Mutating a minibinder against an Alkalimonas LprI-like protein

The target is a lysozyme inhibitor LprI-like N-terminal domain-containing protein from Alkalimonas, possibly just one domain of it: MIFSLTLLAVSLHTAAIEELCPWPESGSQQQRYHQQLSCYDRELVKARRSLAQWEQHHTFVLQQHSQRTGRPAAFNSFKSAQETFAQLKEQHCRWQYQLQLPDVQQGAAYYKRCQLQLIKQRTEQLESLAAR

The starting design is a 69-residue minibinder: DDEIDEQIEFLEALLDFLQDLLEAIEDESSDDDDDDDSEDIEEEISALKSAIDKISEAIYELEKKRDNQ

This is the structural model for those sequences.
Amino acid sequence: MIFSLTLLAVSLHTAAIEELCPWPESGSQQQRYHQQLSCYDRELVKARRSLAQWEQHHTFVLQQHSQRTGRPAAFNSFKSAQETFAQLKEQHCRWQYQLQLPDVQQGAAYYKRCQLQLIKQRTEQLESLAAR
Amino acid sequence: DDEIDEQIEFLEALLDFLQDLLEAIEDESSDDDDDDDSEDIEEEISALKSAIDKISEAIYELEKKRDNQ
């Protein structure tokens, strides 16, 4: 039963991450955690690179706007927004890790999945804004 | 044994993660403010350090076991 009504866009992002790095079907529990954490790490490298590319894109566009108009406010607000996003991401994913303690293996998995989800969501937002 | 090497690799990855998390928390608590609620932060830091120590000991024992073969 895959076709649920499209209720919320946010839940689609969560499902995509779980399909990208699913819990392995075989192996010991330690082997399964190792495979899942390795998958998250590989996907995090790609997701961080993509976010950085879109941040650079908006930085360039907003610097040109500042030079053209003499008004740096939009550029400064974008920089502050991305700094705030980085702080929110770290703190939000930290308490998800803390909830799993003393299970450090599951904590690491929850933390990394949280990081990946937030980075991909932010990247999509920046990409959508550039298409305008 | 190759199984010991796999166990060491996993524990080292977990250790790296915990060490990075500890550094992030310590940087936040020392840079921002003098009068935050340090007891809650200290408990979290102590728990992370204990987990790091236990994993470090496990790695050491596995490396010793491997080297004595």

The site is a helical surface of the target. The binder's first helix lays Phe10 near the target's Gln30 and His34, sets Leu14, Phe17, Leu18 and Leu21 along its Tyr97, Val104, Gln105, Ala108 and Tyr111, and meets its Arg94 with Ile25 and Glu28. From the second helix, Glu44 hydrogen-bonds to the target's Gln98.

Every structure and binding outcome here comes from computation, with nothing measured. Each candidate is made from, and compared with, the best design so far, called the template. Mutations are always in the binder.

Does A47E improve or worsen predicted binding? It improves it. Ala47, on the second helix, has no steady target contact, and the longer, charged glutamate only grazes the target's Leu101, so the contacts do not explain the gain. A47E joins the template.

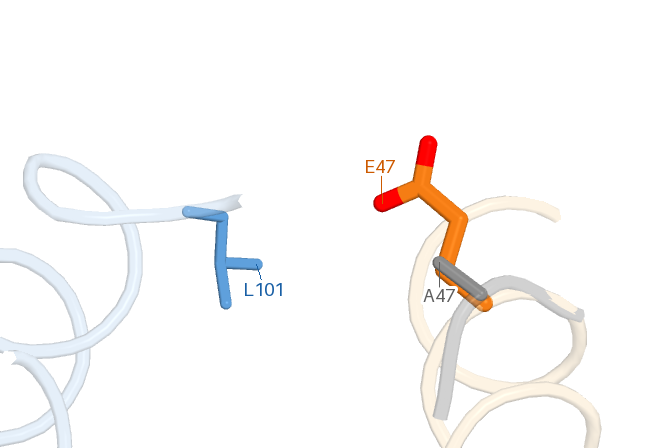
A47E beside the target's Leu101, with the old side chain in gray, the new one in orange and target residues in blue. Throughout, dashed lines are the polar contacts of just the one model drawn; the description keeps to bonds found in a majority of the models.

Is the L21Q/E28R candidate predicted to bind worse than the template? Yes, far worse, and no reliable binding pose emerges. In the template, Leu21 packs against the target's Tyr97 and Tyr111, and Glu28 forms a salt bridge with its Arg94. Glutamine brings a polar amide to an aromatic patch, while arginine sets like charges face to face. Either could be responsible, and neither is kept.

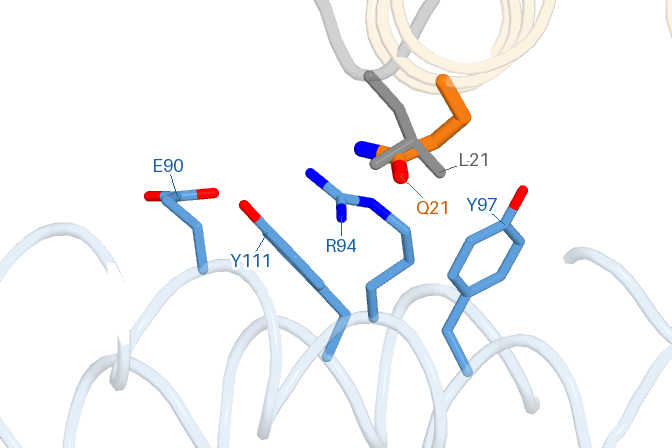
L21Q with the target's Glu90, Arg94, Tyr97 and Tyr111.

Does F17N/L48Q affect how the binder binds? It seems to: predicted binding weakens sharply, and the pose becomes uncertain. Phe17 lies against the target's Tyr97, Ala108, Tyr111 and Lys112, and Leu48 reaches the same Tyr97 from the second helix. Two amides probably cannot replace that nonpolar surface, though their effects cannot be separated. The template stands.

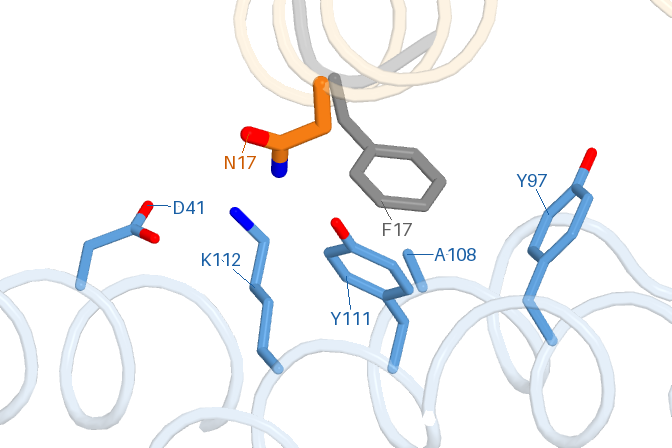
F17N, laid onto the earlier design's pose, with the target's Asp41, Tyr97, Ala108, Tyr111 and Lys112.

What is the expected outcome of F10S? Probably unchanged binding. Phe10 packs against the target's Gln30, Tyr33, His34 and Gln105. Serine keeps only Gln30 and His34, while the binder's Gln7 gains a hydrogen bond to Gln30 involving the backbone. The ring thus appears dispensable despite its reach, but with no gain the template keeps it.

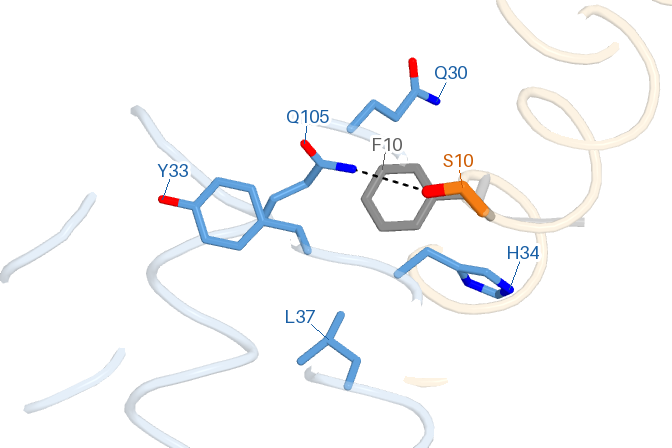
F10S with the target's Gln30, Tyr33, His34, Leu37 and Gln105.

How does L21A affect the predicted favourability of binding? It drops steeply, leaving no trustworthy pose. Alanine is nonpolar but presumably too short to reach the target's Tyr97 and Tyr111 as leucine does. Together with the earlier glutamine candidate, this suggests that position 21 needs hydrophobic bulk. Leu21 stays.

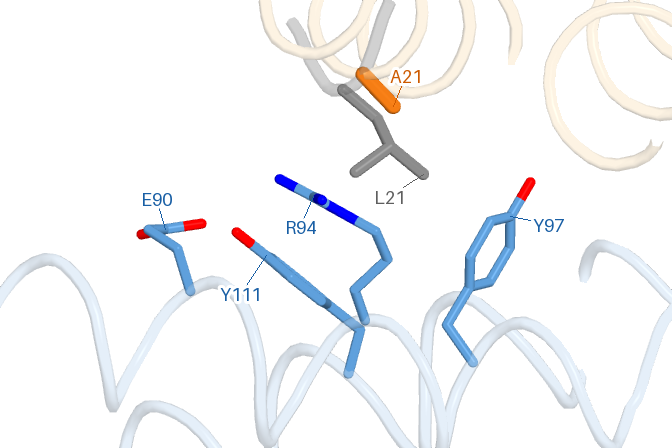
L21A with the target's Glu90, Arg94, Tyr97 and Tyr111.

Does L14A/E44D improve or worsen predicted binding? It worsens it greatly, and the binder cannot be placed with confidence. Leu14 packs against the target's Gln105, and Glu44 hydrogen-bonds to its Gln98. Both mutations shorten a contacting side chain, although aspartate keeps the charge. This candidate alone cannot show which matters, and both are dropped.

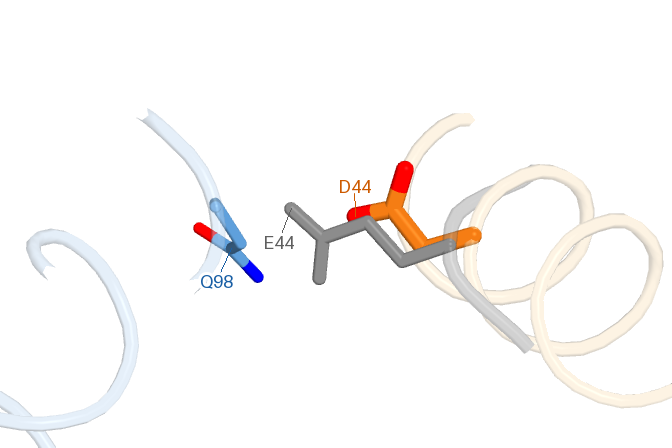
E44D, laid onto the earlier design's pose, with the target's Gln98.

Is the A24L candidate predicted to bind worse than the template? No, it is about equivalent. Ala24 brushes the target's Glu90, and leucine adds only a glancing touch on Tyr111. The extra bulk seems to fit without burying much surface, and it is not adopted.

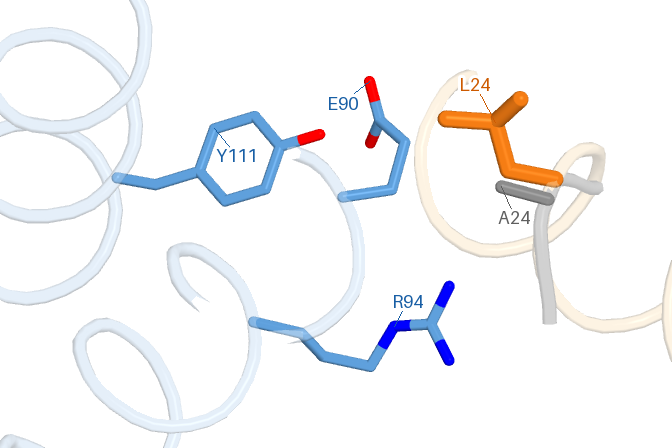
A24L with the target's Glu90, Arg94 and Tyr111.

Does E9R/L18A affect binding? Apparently so: predicted binding is much weaker, with no dependable pose. Glu9 only skims the target's His34, whereas Leu18 rests on its Tyr97 and Val104. Lost hydrophobic packing is a plausible cause, but the charge reversal may also contribute. The template is unchanged.

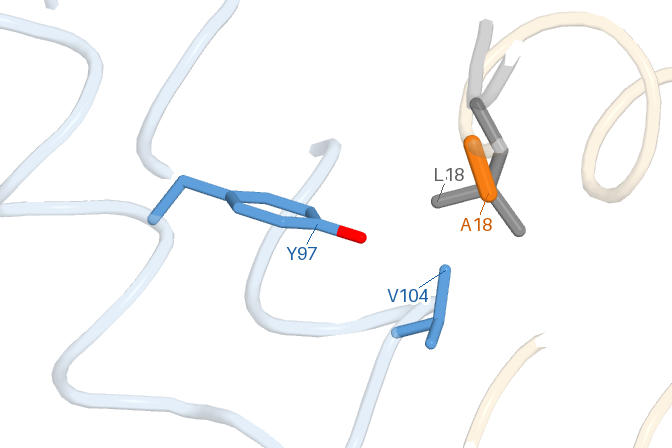
L18A with the target's Tyr97 and Val104.

What is the expected outcome of A13Y? Probably much improved binding. Ala13 makes no steady contact, but tyrosine packs against the target's Leu37, Asp41 and Lys112 and hydrogen-bonds to Asp41. The binder's Glu9 also settles against His34, and its Phe10 against Leu37. A ring with a polar tip appears well suited to this mixed patch of nonpolar and charged groups. A13Y is carried forward.

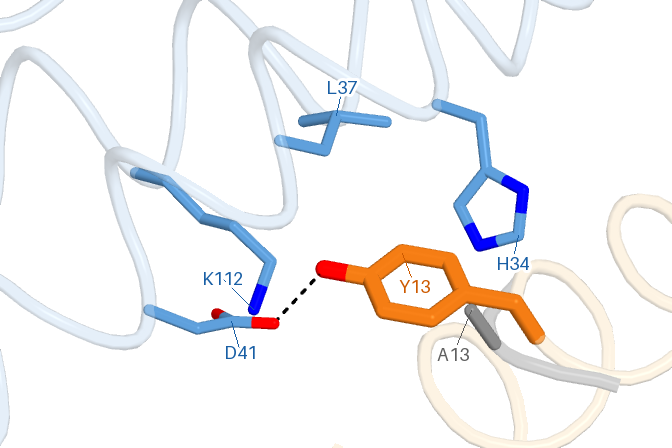
A13Y with the target's His34, Leu37, Asp41 and Lys112.

How does I41L affect the predicted favourability of binding? It is essentially unaffected. Neither isoleucine nor leucine at this second-helix position touches the target steadily, and the swap preserves size and hydrophobicity. The template keeps Ile41.

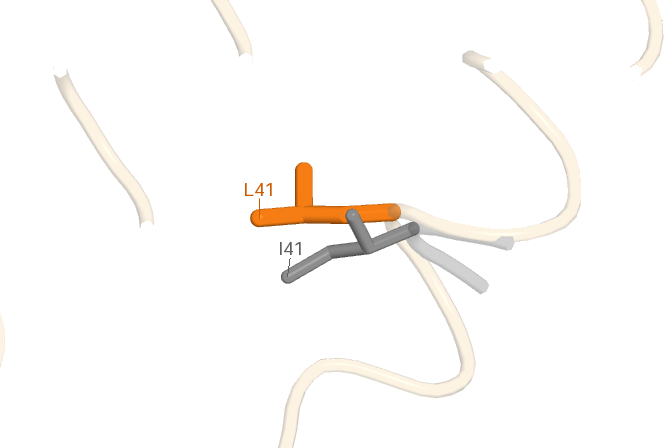
I41L, with no target residue close enough to be drawn.

Does L14F improve or worsen predicted binding? It worsens it severely, and no convincing pose is found. Leu14 sits against the target's Val104 and Gln105, where a larger, rigid ring may not fit. Since the candidate with alanine here also fared poorly, the space may call for something close to leucine's size and shape. Leu14 is retained.

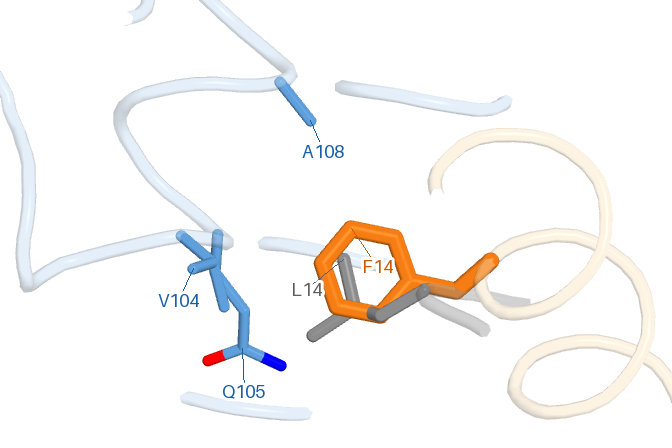
L14F with the target's Val104, Gln105 and Ala108.

Is the F10I/I55Y candidate predicted to bind worse than the template? No, it is better. Ile10 keeps the target's Gln30 and His34 but gives up Tyr33, Leu37 and Gln105, while Tyr55 packs against Val104, which Ile55 only grazed. Elsewhere, the binder's Glu6 gains packing with the target's Gln31, and Leu21 with Arg94. Packing is lost between Glu9 and His34, Tyr13 and Lys112, and Leu18 and Tyr97. The helices may be seating slightly differently, and neither mutation can take sole credit. Both enter the template.

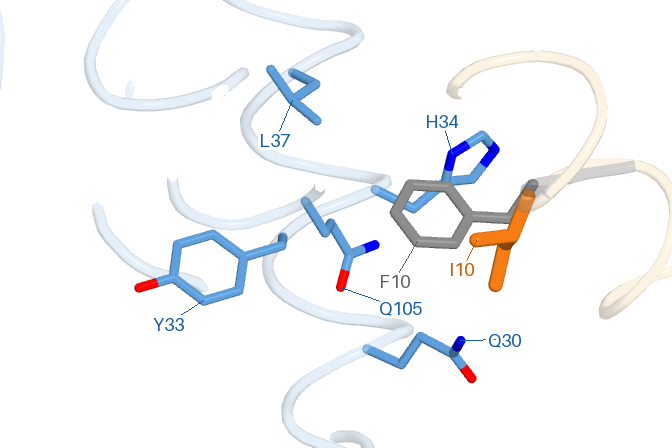
F10I with the target's Gln30, Tyr33, His34, Leu37 and Gln105.

Does D31S/A51H affect predicted binding? It doesn't appear to. Position 31 of the binder has no steady contact as aspartate or serine. His51 reaches the target's Val104, which alanine did not, but Leu18 and Tyr55 already pack there, perhaps leaving little to gain. Neither mutation is kept.

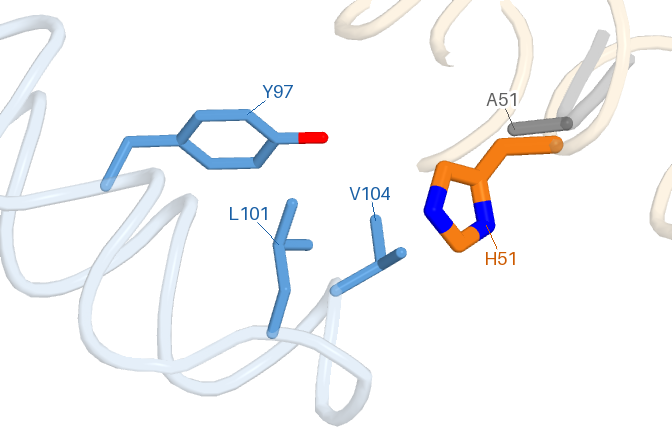
A51H with the target's Tyr97, Leu101 and Val104.

What is the expected outcome of I25A? Probably greatly diminished binding, with the pose no longer well defined. Ile25 packs against the target's Arg94, whose side chain has a nonpolar stem below its charged tip. Alanine likely leaves that stem uncovered, and it may also loosen the binder's own core. Ile25 remains.

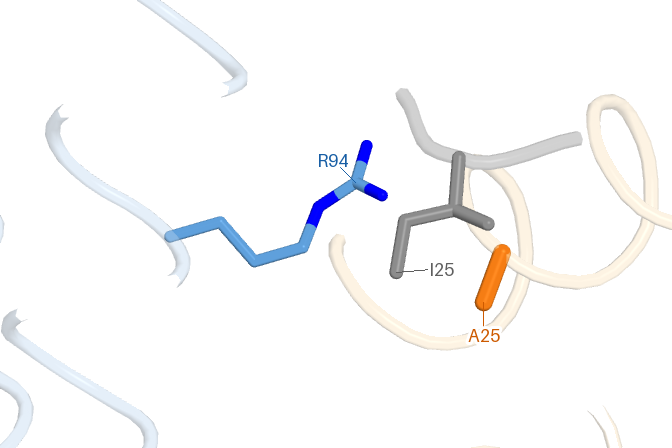
I25A with the target's Arg94.

How does E6A/E9K affect the predicted favourability of binding? It falls a long way. Glu6 packs against and hydrogen-bonds to the target's Gln31, which alanine hardly reaches, and Lys9 loses the faint contact of Glu9 with His34. The binder's Leu18 regains Tyr97, while Leu21 leaves Arg94. The lost hydrogen bond may matter, but so may the charge at position 9, which has now been reversed in two poorly ranked pairs. Both glutamates stay.

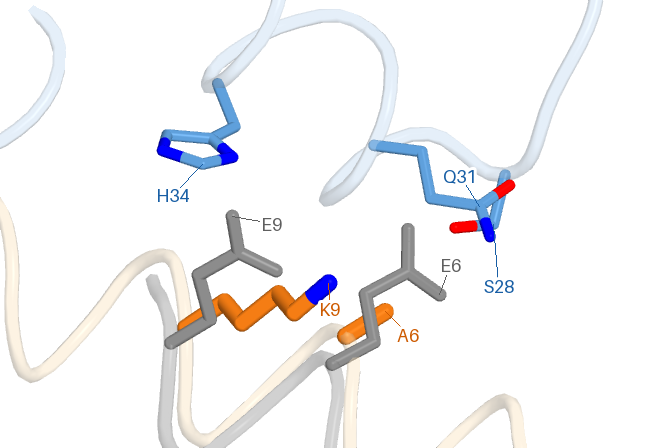
E6A/E9K with the target's Ser28, Gln31 and His34.

Does E44D/A51H improve or worsen predicted binding? Neither; it looks neutral. In this template Glu44 forms a salt bridge with the target's Arg94, whereas the shorter aspartate hydrogen-bonds to Gln98. His51 again meets Val104, Leu48 gains Tyr97, and Leu21 loses Arg94. Aspartate's being tolerated here points to L14A as the likelier problem in L14A/E44D, although the backgrounds differ. The template is kept as it is.

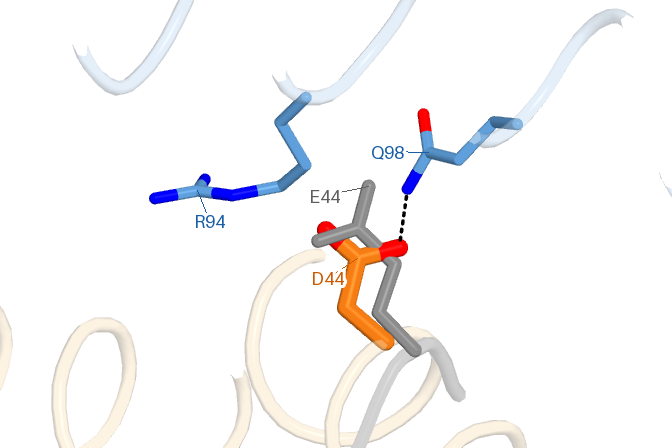
E44D with the target's Arg94 and Gln98.

Is the I10F/D16S candidate predicted to bind worse than the template? Yes, it is worse. Phe10 recovers the target's Tyr33, Leu37 and Gln105, and packing returns between Glu9 and His34 and between Tyr13 and Lys112. However, Glu6 no longer packs against the target's Gln31. Position 16 has no steady contact either way, so the ring is the likelier cause, though D16S is not tested alone. More contacts need not mean a better prediction, and both mutations are left behind.

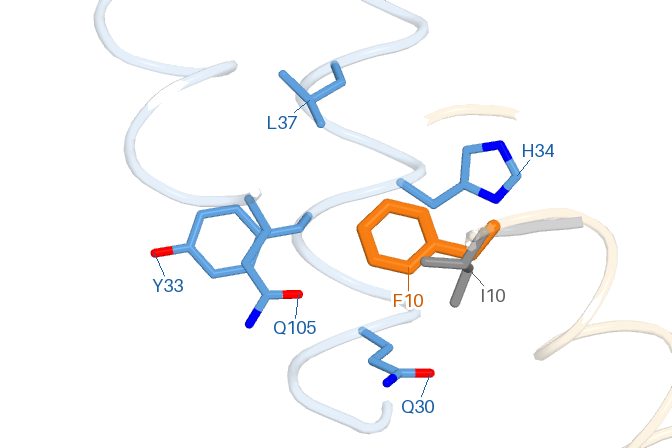
I10F with the target's Gln30, Tyr33, His34, Leu37 and Gln105.

The best design overall carries F10I/A13Y/A47E/I55Y. It has a confidently modelled interface and is predicted to bind far better than the start: DDEIDEQIEILEYLLDFLQDLLEAIEDESSDDDDDDDSEDIEEEISELKSAIDKYSEAIYELEKKRDNQ

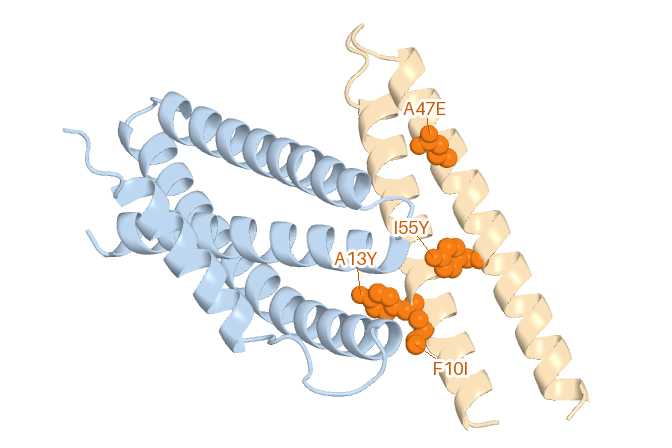
The whole final complex, with the target in pale blue, the binder in pale orange and the side chains that differ from the start as orange spheres.

The predictions favor a hydrophobic stripe along the binder's first helix: Leu14 against the target's Gln105, Phe17 against Tyr97, Ala108, Tyr111 and Lys112, Leu18 against Val104, Leu21 against Arg94, Tyr97 and Tyr111, and Ile25 against Arg94. Single mutations support positions 14, 21 and 25, while the evidence for 17 and 18 comes from pairs.

Around that stripe, they favor tyrosine at position 13, covering the target's Leu37 and hydrogen-bonding to its Asp41, which gives the largest single gain. They also favor keeping acidic side chains at positions 28 and 44, near the target's Arg94, and Glu6 against its Gln31. Ile10 and Tyr55 help as a pair, and Glu47 helps for reasons the contacts leave unclear.

The changes to avoid, on these predictions, are shrinking the stripe or making it polar, putting phenylalanine at position 14 and, less certainly, placing positive charge at position 9 or 28. Extra bulk at position 24 or 51 appears to bring no benefit.